# Substitutions in a nanobody directed at a DUF1617 family protein

The nanobody covered a largely helical surface on a DUF1617 family protein from Bacillota, where nonpolar side chains and glutamates near the C terminus lay beside a polar stretch near the N terminus. All structures and binding changes described here were computational predictions, not experimental observations.

Target sequence: MKLTNQTLLNSISKLRVLSQKQLPVKVSYAIAKNISKIEKELTIYEIERQKLIDKYAEKDNEGKVVADNNGQIKFKDKEGWEKDIKELLDIENEIDIHKFKIEELEGYNMTPAELMSIEYMIEE

Starting nanobody: QLQLVESGGGLVQAGGSMRLSCAASGSIEKYVVGWHRQAPGKQRELVAAIIKSLASADDSVKGRFTISRDNTKNTVYLQMNSLKVEDTAVYYCARLYYDSYPGYYWGQGTQVTVSS

Numbering is sequential along each chain, not by an antibody scheme, and residues belong to the binder unless marked as the target's. Initially, Ile51 and Leu54 in CDR2 together covered target Ile102, Leu105, Leu115 and Ile122, while Leu46, Ala49 and Ser56 surrounded target Pro112. CDR3 reached across target Met116 and Glu119 toward the N-terminal stretch. Each variant was built on the working design, the best one so far.

1. Relative to the starting design, A57N, D58T, R95N and Y101N greatly weakened the predicted association. In CDR3, Arg95 had formed a salt bridge with target Glu119, and Tyr101 had rested on target Gln6. The CDR2 positions only grazed target Pro112. Neutral asparagine cannot maintain a salt bridge, a possible cause, but the variant could not be placed reliably on the target.

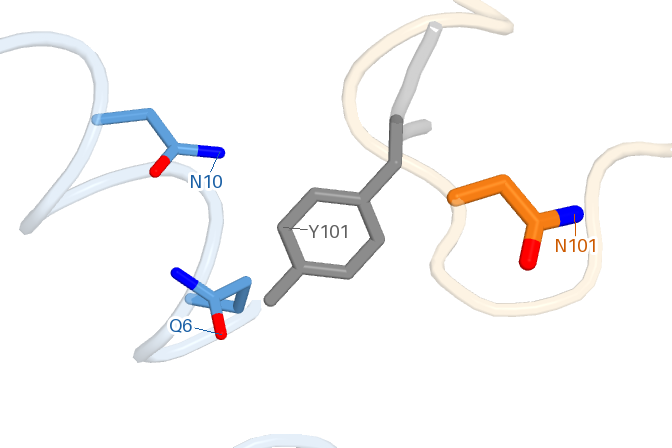
Y101N overlaid on the earlier pose, with the old side chain gray, the new one orange, and target Gln6 and Asn10 blue. Dashes in these pictures mark polar contacts in a single prediction; the text follows the consensus of the predictions, so the two can differ.

2. The binder bearing I51T, L54N, L96I and Y101H fell far below the working design in predicted binding. No dependable pose emerged. Polar replacements for Ile51 and Leu54 probably suited the nonpolar patch around target Ile102 poorly, although the CDR3 changes beside target Met116 and Gln6 may have contributed.

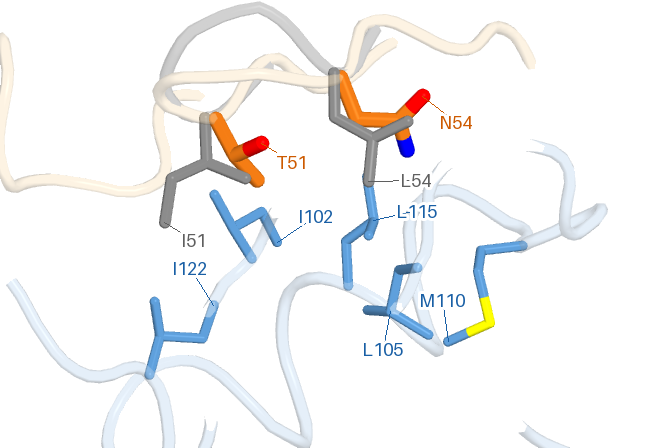
L54N and I51T overlaid on the earlier pose, with target Ile102, Leu105, Leu115 and Ile122.

3. The modelled interaction of the S56F, D58F variant lost much of its strength. Ser56 had hydrogen-bonded to the backbone of target Met110, and Asp58 had skirted target Pro112. Phenylalanine lacks a hydroxyl and may have crowded this turn, though the new binding geometry was uncertain.

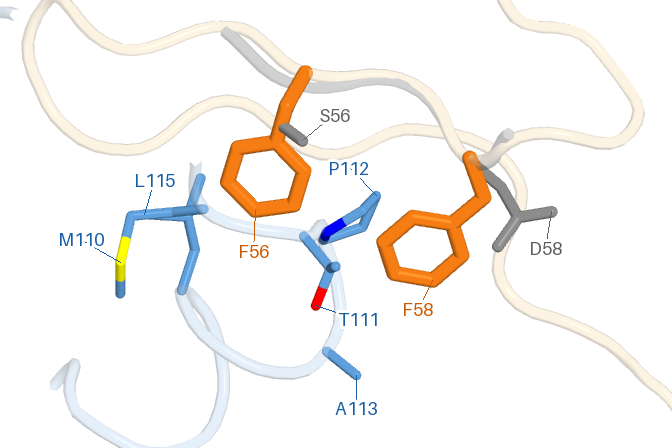
S56F and D58F overlaid on the earlier pose, with target Met110, Thr111 and Pro112.

4. The binding prediction for S56T, A57V, L96G and Y98L was essentially no change, and they were not retained. Thr56 kept the bond to target Met110 and reached target Leu115, while Val57 stayed peripheral. In CDR3, Gly96 only brushed target Met116, Leu98 disengaged, and the Arg95 salt bridge disappeared. Closer CDR2 packing may have offset these losses.

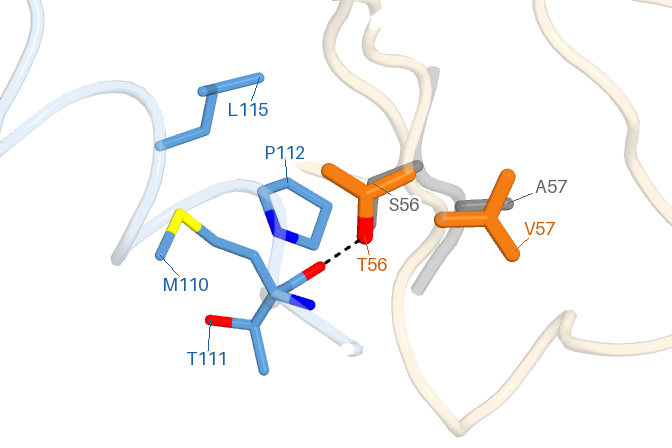
S56T and A57V beside target Met110, Thr111, Pro112 and Leu115.

5. Carrying S56G, R95K, Y98F and Y101F, the binder was expected to attach less firmly. The substitutions removed hydroxyls at positions facing target Met110, Tyr120 and Gln6, and shortened the cation paired with target Glu119. Without a trustworthy pose, the loss could not be traced to any of them.

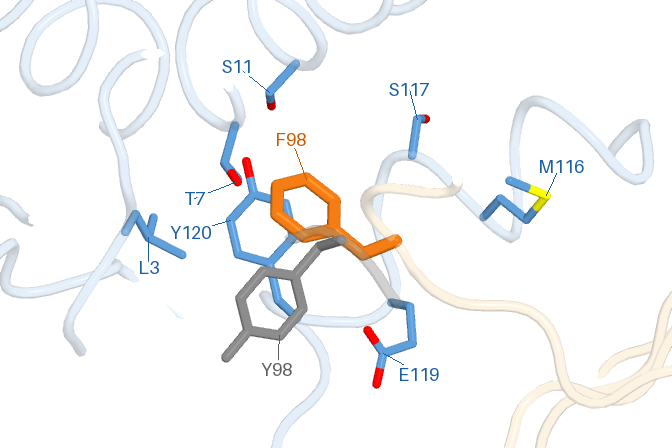
Y98F among target Leu3, Thr7, Glu119 and Tyr120.

6. With V32I and Y101R, predicted affinity increased, and both entered the working design. The larger Ile32 in CDR1 remained against target Glu119, whereas Arg101 gave up the tyrosine's contact with target Gln6 and found no stable partner. Elsewhere, Lys52 gained a salt bridge to target Glu103 and Tyr98 a backbone hydrogen bond to target Glu119, while Arg95 lost its bridge. The benefit may therefore have been indirect.

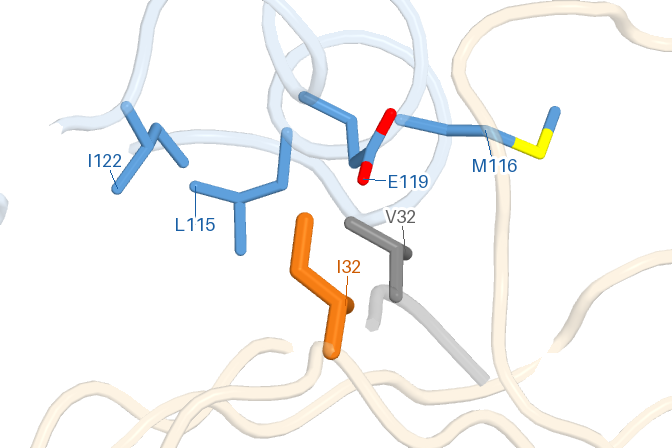
V32I near target Leu115, Met116, Glu119 and Ile122.

7. Relative to the working design, I51F, L96F, Y97H and Y98E weakened the computed association. Phe51 shifted from target Ile102 toward target Leu115 and Glu119, and Phe96 stayed on target Met116. Neither His97 nor Glu98 held a contact. Replacing the Tyr98 ring with a carboxylate near target Glu119 plausibly exchanged packing for repulsion.

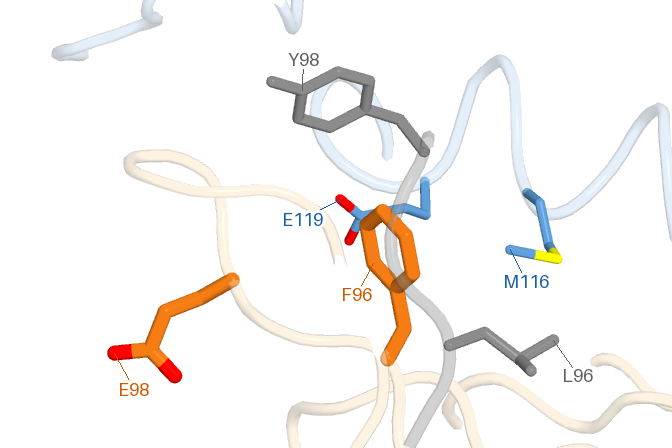
Y98E and L96F near target Met116 and Glu119, with the old binder overlaid on the new pose.

8. The binder bearing S53T, A57G, D58Y and S100N was predicted to underperform the working design by a wide margin. The CDR2 residues had only grazed target Glu106 or Pro112, and Ser100 had no lasting partner. These contacts did not explain the loss, and the variant had no reliable pose.

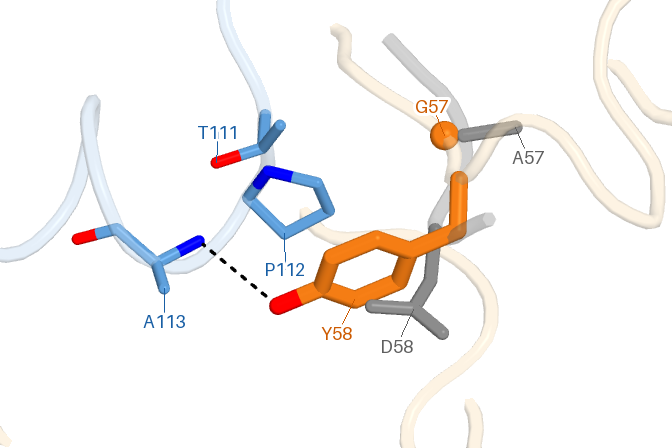
D58Y and A57G beside target Thr111, Pro112 and Ala113.

9. The modelled interaction of the A49L, Y97F variant weakened sharply. Ala49 had sat against target Pro112, and leucine extended to target Leu115 and Met116 as well. However, Ile51 lost target Ile122, Leu54 lost target Leu115, and Phe97 made no stable contact. Added bulk at position 49 may have displaced its CDR2 neighbours.

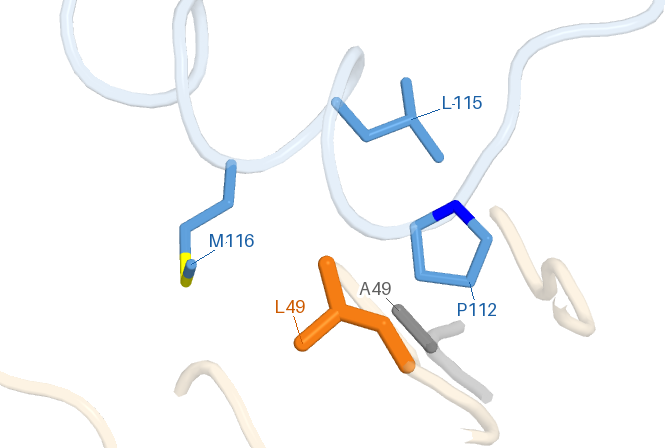
A49L beside target Pro112, Leu115 and Met116.

10. The binding prediction for E29A, A57Y, Y97T and Y98G was a large loss. Position 29 remained outside the interface, and positions 57 and 97 at its edge. Gly98 retained the backbone bond to target Glu119 but had no side chain to cover target Thr7, Ser117 and Tyr120. That gap, together with looser packing by Ile51 and Leu54, offered a likely explanation.

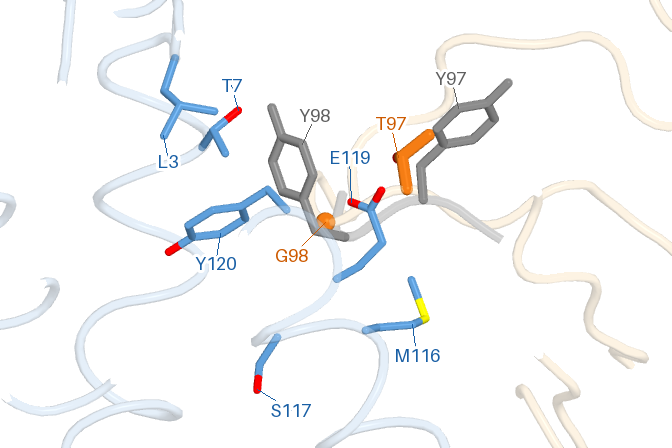
Y98G and Y97T with target Thr7, Ser117, Glu119 and Tyr120.

11. Carrying L54F and Y97T, the binder was expected to attach more firmly, and both were kept. Phe54 preserved leucine's contacts with target Ile102, Leu105 and Leu115 and added target Met110. Ile32 also reached target Leu115, while Thr97 remained marginal. Fuller coverage of the nonpolar patch probably helped, although neither substitution was tested alone.

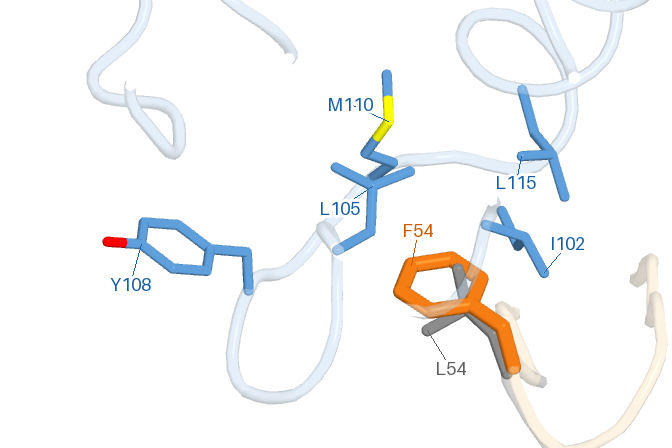
L54F among target Ile102, Leu105, Met110 and Leu115.

12. With F54L and L96Y, predicted affinity fell steeply. The restored Leu54 lacked the ring's contacts with target Leu105 and Met110, and Ile51 and Lys52 left target Ile102. Tyr96 still lay on target Met116. Reduced CDR2 packing could have reflected the reversion, displacement by the bulkier tyrosine, or both.

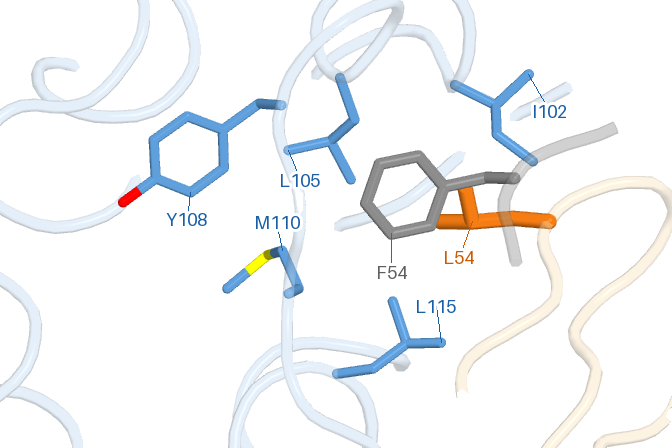
F54L among target Ile102, Leu105, Met110 and Leu115.

13. Relative to the working design, I32M, F54I, A57Y and T97E weakened the predicted association. Met32 added target Met116, Ile54 exchanged target Met110 and Leu115 for target Glu106, and Tyr57 stayed peripheral. Glu97 brought a like charge near target Glu119. This may have been costly, as may the loss of the Lys52 salt bridge and the Tyr98 backbone bond.

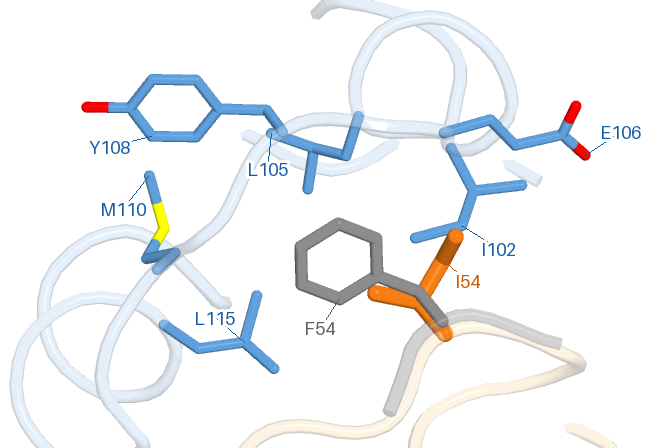
F54I with target Ile102, Leu105, Glu106, Met110 and Leu115.

14. The binder bearing T97K and Y98L underperformed the working design in computed binding. Lys97 merely brushed target Glu119 despite its complementary charge. Leu98 kept the backbone bond and touched target Tyr120 but no longer reached target Leu3 or Thr7. This smaller footprint, along with loss of the Lys52 salt bridge, probably contributed.

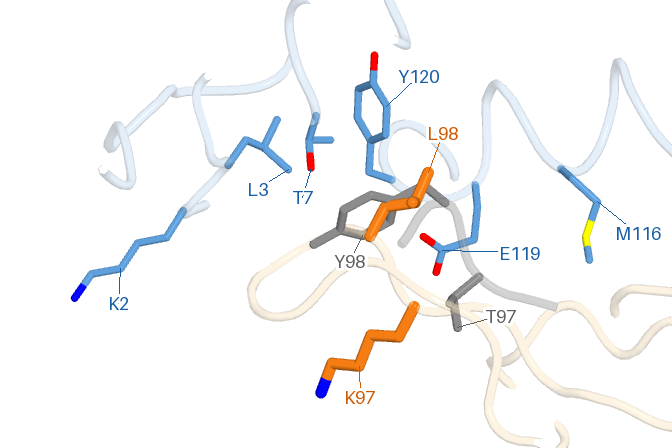
Y98L and T97K near target Leu3, Thr7, Glu119 and Tyr120.

15. The modelled interaction of the V33I, Y98F variant roughly kept its strength, and the working design stood. Position 33 in CDR1 had no stable contact before or after. Phe98 preserved the backbone bond and packing against target Leu3, Thr7 and Tyr120, suggesting that the tyrosine hydroxyl mattered little.

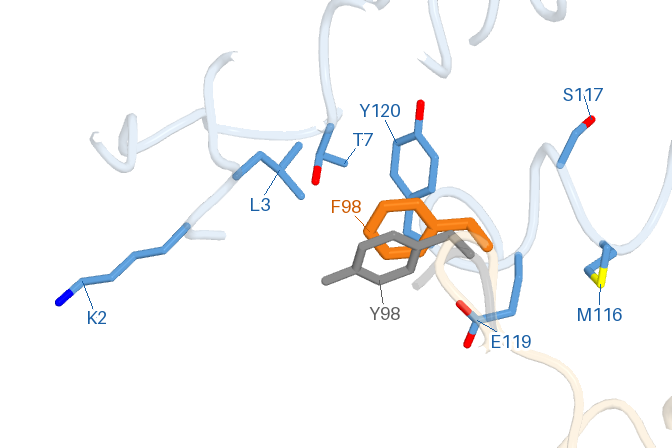
Y98F beside target Leu3, Thr7, Glu119 and Tyr120.

16. The binding prediction for K52R, F54V, Y98I and S100P was a gain, and all were adopted. Arg52 traded the salt bridge with target Glu103 for a hydrogen bond to the backbone of target Glu123. Val54 relinquished target Met110 and Leu115 but met target Glu106, to which Ser53 now hydrogen-bonded. Ile98 lay against target Asn10, Ser11, Met116, Ser117 and Tyr120 and added a backbone bond to target Asn10. Pro100 made little contact but may have stiffened CDR3. The individual contributions could not be separated.

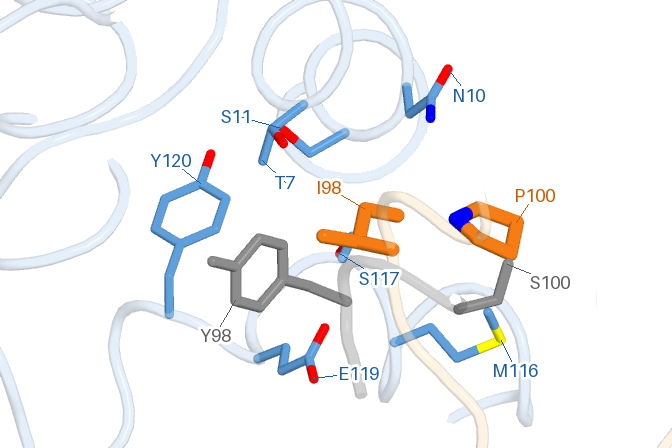
Y98I and S100P with target Asn10, Ser11, Met116, Ser117 and Tyr120.

Variant 16 was the best design, with predicted binding far better than at the start. Relative to the starting nanobody, it carried V32I, K52R, L54V, Y97T, Y98I, S100P and Y101R.

Final nanobody: QLQLVESGGGLVQAGGSMRLSCAASGSIEKYIVGWHRQAPGKQRELVAAIIRSVASADDSVKGRFTISRDNTKNTVYLQMNSLKVEDTAVYYCARLTIDPRPGYYWGQGTQVTVSS

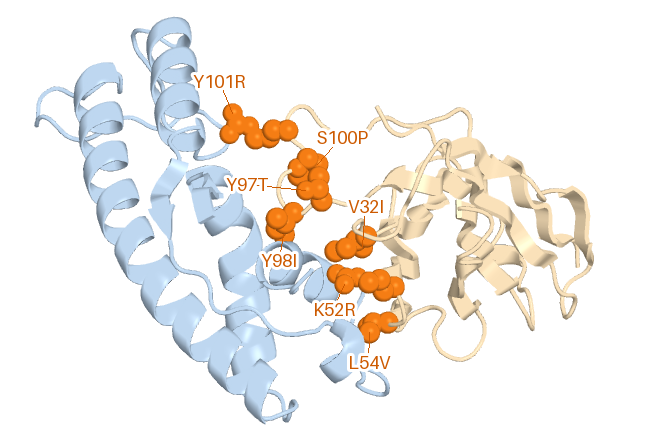
The final complex, with the target pale blue, the binder pale orange, and side chains that differ from the start as orange spheres.

Its interface was modelled with confidence. Arg95 again formed a salt bridge with target Glu119, which also accepted a hydrogen bond from Thr97. Asp99 bonded to target Thr4 and Thr7, and framework Lys62 to target Asn109. Arg101 paired with target Asp90, though close to the like charge of target Lys86.

For this target, the predictions favored nonpolar CDR2 side chains over the patch around target Ile102: isoleucine at 51, and phenylalanine or valine at 54, depending on the accompanying substitutions. Around target Pro112 they favored small residues, alanine at 49 and serine or threonine at 56. The best designs placed Ile32 and Leu96 against target Glu119 and Met116, held a basic residue at 52, and combined backbone hydrogen bonding at 98 with an aromatic or isoleucine side chain. Bulk at 49 or 56, aromatics at 57, 58 or 96, polar residues at 51 and 54, and charges at 97 or 98 all accompanied predicted losses. These appeared best avoided, although each was tested only alongside other substitutions.